Side-chain replacements in a minibinder against LptC

Target, the lipopolysaccharide export system protein LptC: MNKRQAIPYALLLIAFLTWLYLKPQDELAVLAEHHPSYIAYNLDNTHYDETGKITHKTYATKAISYSDKEITIFENPKVILYITNEQDNSVTTWQVTAQNGTLSENNKLLLFGDVWVKNLSLDQLVQTMNTEKMTVLLAEKELSSQLLVHWQGPQMKQQGIGMWASLASEELIVKKQVKSVYLNENK

Starting binder, 68 residues: PEIARIEEKSPDGETVRLLVRNLETGETRTLVLTRDEPEAAAFFETGVGVTFELSDELAAALAAKAEA

A model of the two together, with the target as the first chain:
Amino acid sequence: MNKRQAIPYALLLIAFLTWLYLKPQDELAVLAEHHPSYIAYNLDNTHYDETGKITHKTYATKAISYSDKEITIFENPKVILYITNEQDNSVTTWQVTAQNGTLSENNKLLLFGDVWVKNLSLDQLVQTMNTEKMTVLLAEKELSSQLLVHWQGPQMKQQGIGMWASLASEELIVKKQVKSVYLNENK
Amino acid sequence: PEIARIEEKSPDGETVRLLVRNLETGETRTLVLTRDEPEAAAFFETGVGVTFELSDELAAALAAKAEA
């Protein structure tokens, strides 16, 4: 190996290693300055609207709250959404679970890791949805994902990339449908 | 560091009672908080029996509010 060619590579390696060494320390120092207000274990929260009706319940094995930033981090979150039909006062319930979640501004819930949405009332054509990452707007009862989403009901299984759904208006929009399977019930 | 557990909520929903234990001394105390205190908001949404690990700042703020 030519010594002239080795010198530039050695300098680049030293610069790269120096950059790696310094970069993680800076980020760790910033994170160390942020302390949570509390850590809750086996969280069980119930949320009400201004009329006193339950809008959702939140469970988690662990919740870390940074109250000054309005951010809460969840381990194994489970959220039960209550959707009231204003015409007949019937209530549809949906369960959303994931491995991890982040709640911001007490409304925007970002879920990641094996996200499942299940209709607990069993009263809709779509009964389950699964993806790796999903945003839930708790007050609006809206779900969205930019990733591959699988959903199914008694008569179909479908998947697509990118979705938006309103549980309140029972709407589902898919940006790119990838696969559809229709299920027949035999007698 | 202090650990709090929700023991009781008033029937009208306006107060919550916490049992707080200081982990370094083992001493326990009871704090009664009202709904109009912003530092206490999380406890009013949370079920009885849930355990919280409080920051020193939050624990001090809750104690000061309960005494006032």

The site ran from target Pro36 to His47 and was mostly β-strand. The binder lay along it, with main-chain hydrogen bonds joining binder Ser55 to target Ser37, Glu53 to Ile39, Thr51 to Tyr41, Gly47 to Asp44 and Glu45 to Thr46. Binder Ala42, Phe52 and Leu58 gathered around the ring of target Tyr38. All structures and effects on binding described here came from computation, and none was measured.

1. T46L/V50T ranked far worse than the starting design. Binder Thr46, in the loop after the first helix, had hydrogen-bonded to target Asn45, while Val50, on the fourth strand, only grazed target Tyr41 through Asp44. The variant could not be placed reliably on the target. Leucine has no hydroxyl to offer Asn45, a possible cost, but the pair did not reveal which replacement was responsible.

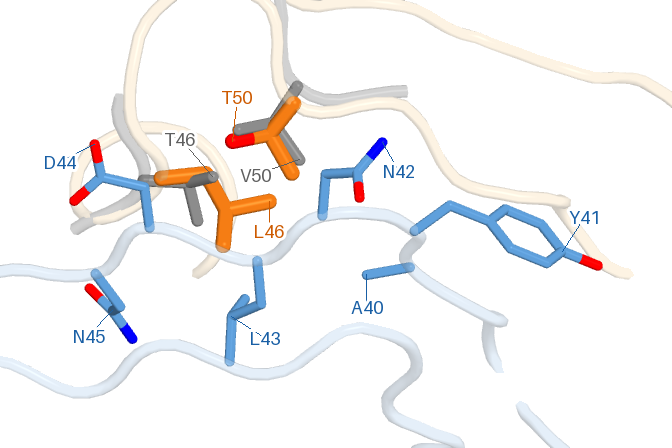
T46L/V50T beside target Ala40 through Asn45, with old side chains in gray, new ones in orange and target residues in blue. The close-ups each come from a single predicted structure, whose polar contacts are dashed; the discussion ignores those that don't recur across predictions.

2. V50T alone was predicted to strengthen binding. Threonine keeps the branched shape of valine but trades a methyl for a hydroxyl. Binder Thr50 hydrogen-bonded to the backbone of target Asn42 and Asp44 and rested against Asn42 and Leu43, suggesting that a small polar group suited this exposed main chain. The result also pointed to T46L as the trouble in the first variant. V50T was carried forward.

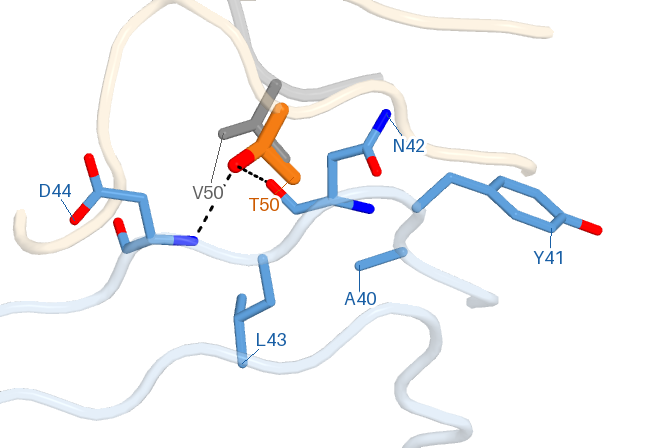
V50T beside target Ala40, Tyr41, Asn42, Leu43 and Asp44.

3. With E53R/L54H/L58A, computed binding went down sharply from the best design so far, and no dependable binding mode emerged. Binder Glu53, on the fourth strand, had lain against target Ile39 and hydrogen-bonded to Tyr41. Leu54 had only brushed target Ser37 and Tyr38, whereas Leu58, on the second helix, sat against both. The charge reversal or the loss of nonpolar bulk could each have mattered.

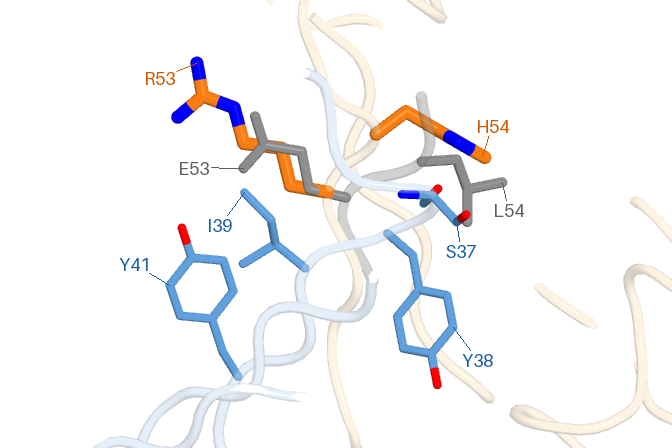
E53R and L54H near target Ser37, Tyr38, Ile39 and Tyr41.

4. A4Y ranked far worse. Binder position 4, on the first strand, made no lasting contact with the target as either alanine or tyrosine. Binder Thr50 no longer rested against target Asn42, but that hardly explained so large a drop. The bulky ring may have disturbed the binder's own fold.

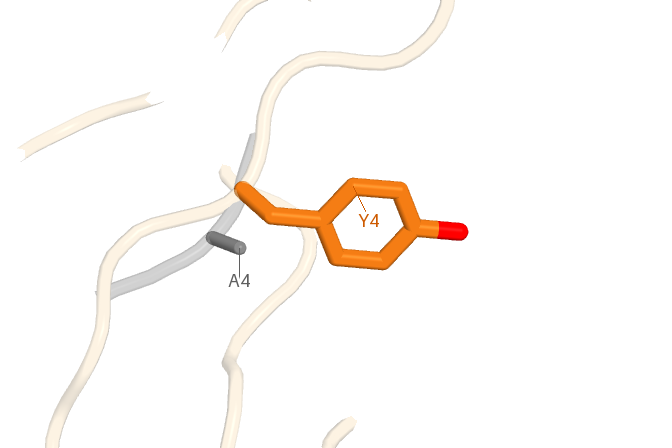
A4Y, with no target residue near enough to be drawn.

5. E45S/E53K was predicted to bind much worse. At the end of the binder's first helix, Ser45 kept the main-chain bond to target Thr46 but exchanged the glutamate's hydrogen bond to His47 for one to Asn45. Lys53 kept only the main-chain bond to target Ile39, losing both the side-chain contact there and the hydrogen bond to Tyr41. Binder Thr50 and Leu58 also eased away from target Asn42 and Ser37, respectively. The strand pairing survived, so side-chain losses were a plausible cause.

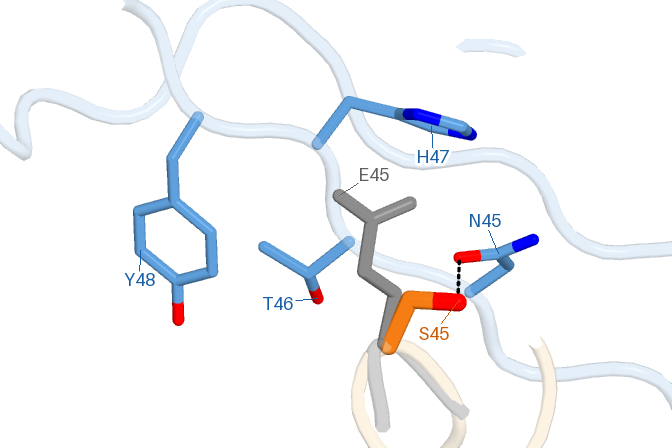
E45S beside target Asn45, Thr46, His47 and Tyr48.

6. E45K/E53R/L58I weakened predicted binding greatly and left the binder's placement uncertain. Two glutamates that had hydrogen-bonded to target His47 and Tyr41 became positively charged, and the leucine against target Ser37 and Tyr38 became β-branched. Neither lysine nor arginine can stand in for a carboxylate as a hydrogen-bond acceptor, though no replacement was isolated.

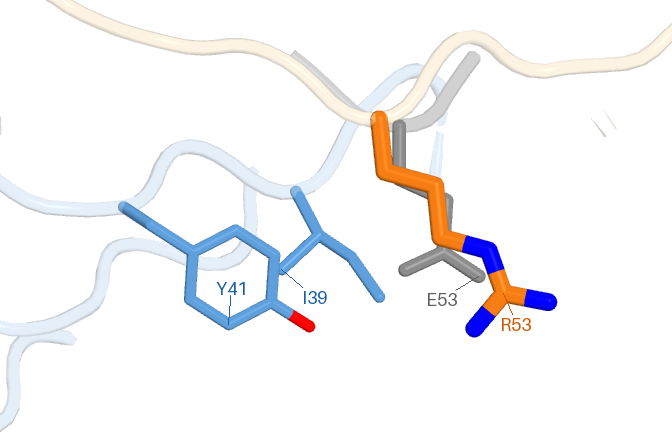
E53R near target Ile39 and Tyr41.

7. For E14S/E37D/G47R, computed binding went up. Binder loop positions 14 and 37 stayed clear of the target. Arg47 kept the glycine's main-chain bond to target Asp44, lay against that residue and formed a salt bridge with it. This made G47R the likeliest contributor, although it was not tested alone. Meanwhile, binder Thr50 lost its contacts with target Asn42 and Leu43, so these appeared dispensable in the new design. All three replacements were carried forward.

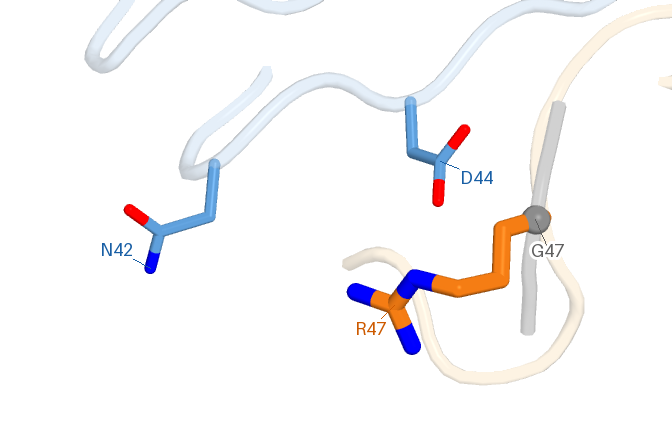
G47R beside target Asn42 and Asp44.

8. T46Y/L54Y/L58F ranked far worse than the best design so far and yielded no trustworthy complex. Aromatic rings replaced the binder threonine that bonded to target Asn45 and the two leucines near target Ser37 and Tyr38. They may have crowded the interface or the binder's core. This was the second large drop involving a bigger residue at position 46.

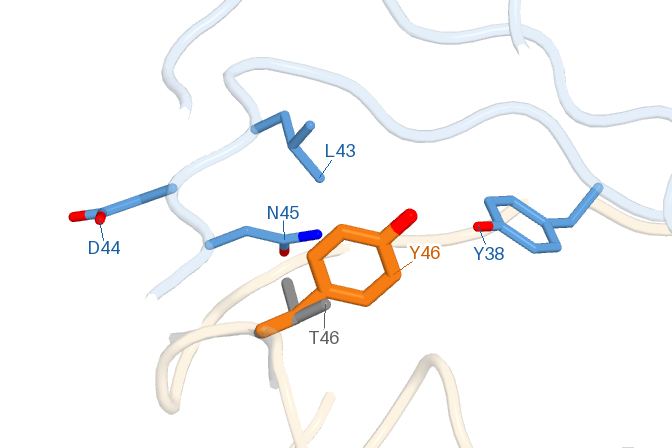
T46Y, with the variant laid onto the earlier design's pose, near target Tyr38, Leu43, Asp44 and Asn45.

9. Computed binding fell steeply with F52P/E53L/S55K, and the binder found no convincing position. Binder Phe52 had covered target Tyr38 and Ala40, Glu53 had bonded to Tyr41, and Ser55, just past the strand, had bonded to and nestled against Ser37. Proline removes the aromatic surface and lacks the backbone NH that β-sheets use, so it was a reasonable suspect, but the other replacements removed hydrogen-bonding groups too.

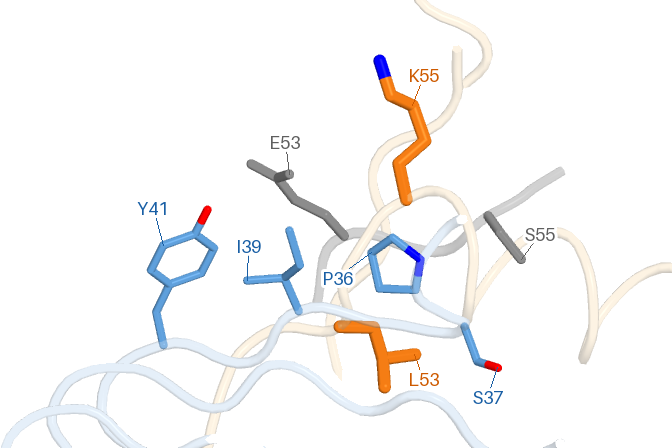
E53L and S55K, with the variant laid onto the earlier design's pose, near target Pro36, Ser37, Ile39 and Tyr41.

10. R47K left predicted binding about the same. Binder Lys47 kept the main-chain bond and still lay against target Asp44, but the salt bridge was gone. That particular bridge therefore seemed unnecessary, and a long, positive side chain near the aspartate may have been enough. Arg47 was retained.

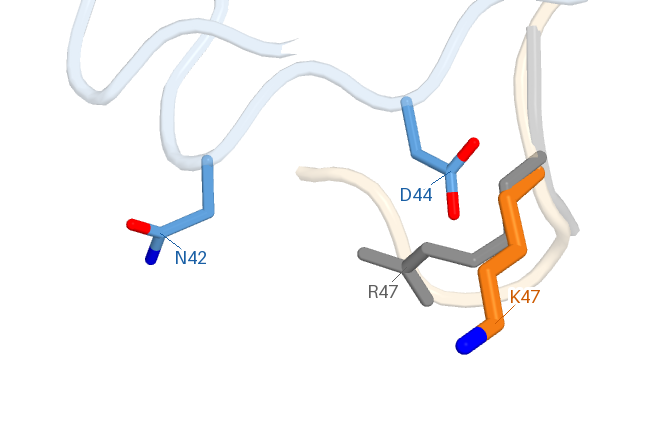
R47K beside target Asn42 and Asp44.

11. E53I/L54N was predicted to weaken binding severely, with no reliable docked arrangement. Isoleucine suits a strand but could not reproduce the hydrogen bond from binder Glu53 to target Tyr41. Binder Leu54 had little contact with the target, so any harm from the polar asparagine may have arisen within the binder.

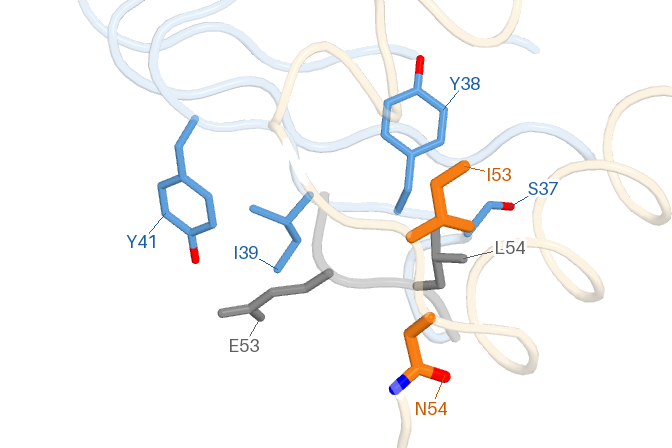
E53I/L54N, with the variant laid onto the earlier design's pose, near target Ser37, Tyr38, Ile39 and Tyr41.

12. R47D/L54M ranked far worse. Binder Asp47 held the main-chain bond but put a negative charge beside target Asp44, where the salt bridge had been. Met54, like leucine, only skimmed target Ser37 and Tyr38. Binder Thr46 lost its bond to target Asn45, while Thr50 regained contacts with Asn42, Leu43 and Asp44. Charge repulsion was a natural explanation, though the methionine could have shared the blame.

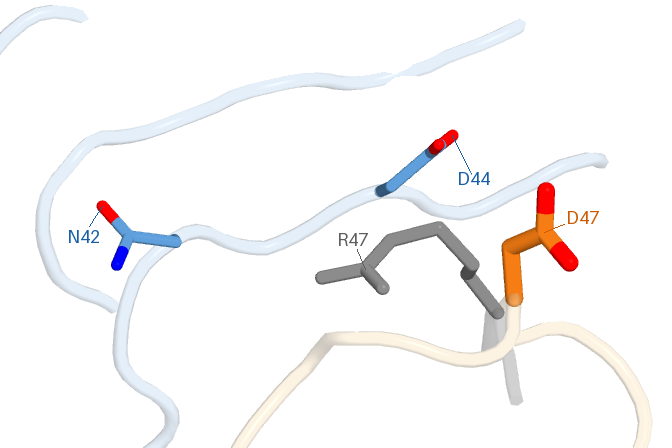
R47D beside target Asn42 and Asp44.

13. E45T/T51W/S55I sent computed binding far down, and the complex could not be modelled with confidence. All three binder positions had made main-chain bonds, to target Thr46, Tyr41 and Ser37, respectively. Glu45 had also bonded to target His47, and Ser55 had made a further bond to the Ser37 backbone. Bulky nonpolar groups at 51 and 55 may have kept the strands apart.

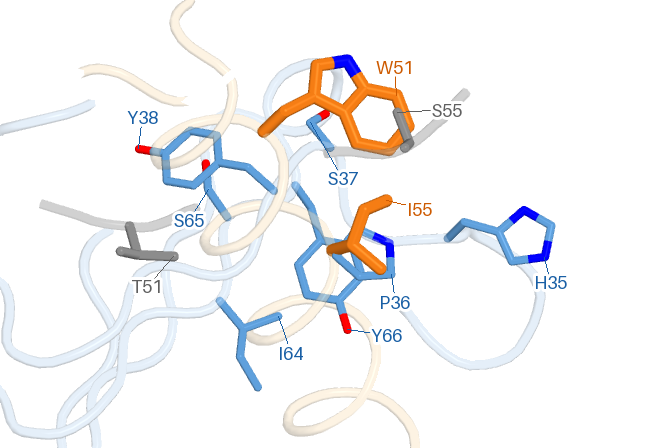
T51W and S55I, with the variant laid onto the earlier design's pose, near target His35 through Tyr38 and Ile64 through Tyr66.

14. T50S/L54M/L58N was predicted to bind far worse. Binder Thr50 by then only grazed target Tyr41, and serine made no persistent contact. Met54 again stayed at the margin. Asn58 gave up the leucine's contact with target Ser37 and Tyr38 for a hydrogen bond to the Ser37 backbone, and binder Ser55 lost its whole hold on Ser37. That end of the interface seemed to loosen, although L54M, shared with variant 12, remained a suspect as well.

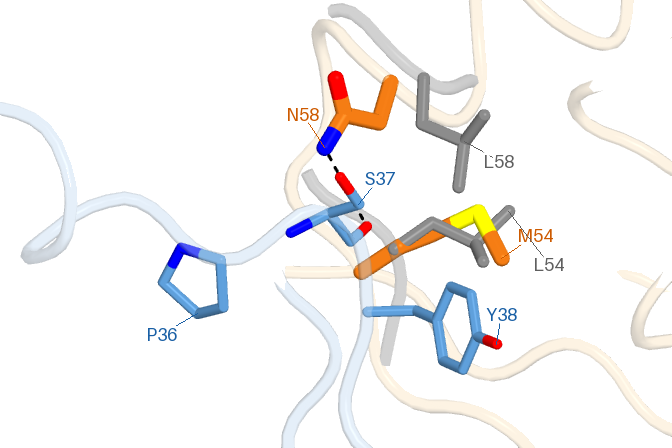
L54M and L58N near target Pro36, Ser37 and Tyr38.

15. P11E/A42I ranked better. Binder loop position 11 was away from the target before and after. Ile42, on the first helix, leaned on target Tyr38 as alanine had, and its larger nonpolar surface may have covered the ring more fully. It gained no new partner, however, and an indirect effect of P11E could not be excluded. Both replacements were carried forward.

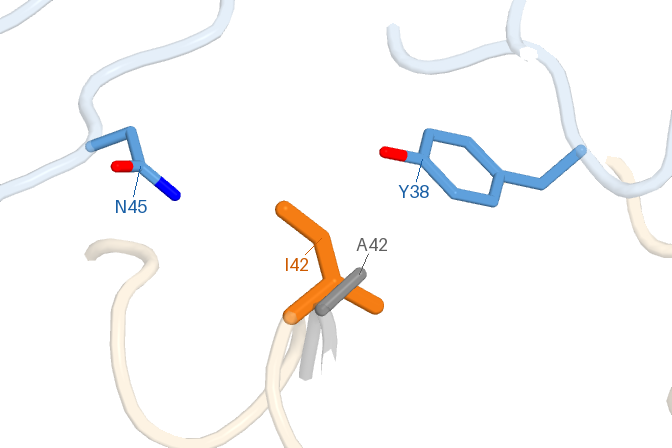
A42I beside target Tyr38 and Asn45.

16. With E45H/E53V, computed binding went down. Binder His45 kept the main-chain bond to target Thr46, added another to its backbone and settled against His47. Val53 kept the main-chain bond to target Ile39 but lost the side-chain contact there and the hydrogen bond to Tyr41. The losses at 53 may have outweighed the added contacts at 45.

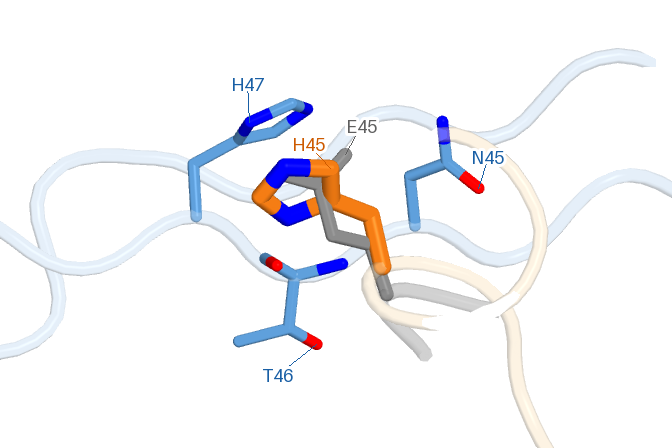
E45H beside target Asn45, Thr46 and His47.

The best design overall was variant 15, which carried P11E/E14S/E37D/A42I/G47R/V50T. It ranked far better than the starting design, and its interface was predicted with confidence.

Final binder: PEIARIEEKSEDGSTVRLLVRNLETGETRTLVLTRDDPEAAIFFETRVGTTFELSDELAAALAAKAEA

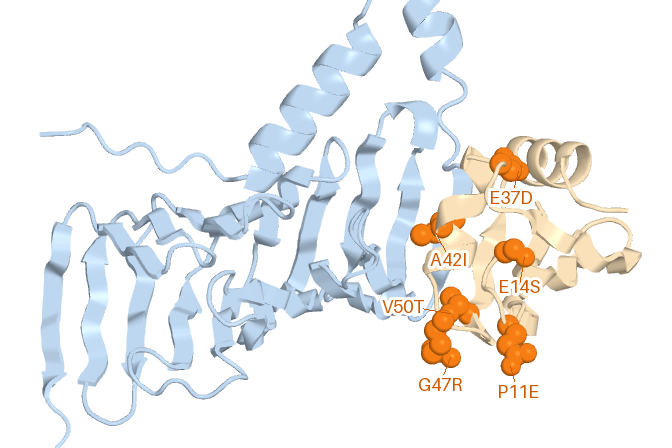
The whole final complex, with the target in pale blue, the binder in pale orange and side chains that differ from the start as orange spheres.

The predictions favored a binder that paired with the target's strand through the main chain at positions 45, 47, 51, 53 and 55, and that surrounded target Tyr38 with nonpolar side chains, here Ile42, Phe52 and Leu58. They favored a long, positive residue at 47, arginine or lysine, facing target Asp44, and a small serine at 55 against target Ser37. Glutamate at 53, reaching target Tyr41, also appeared preferred: every variant that replaced it ranked worse, though each carried other changes. Threonine at 50 improved on valine when introduced, but its contacts had faded by the final design.

The predictions argued against tyrosine at binder position 4 and, from combined replacements only, against an acid at 47, larger residues at 46, bulk at 51 or 55, proline at 52 and replacing Leu54 or Leu58.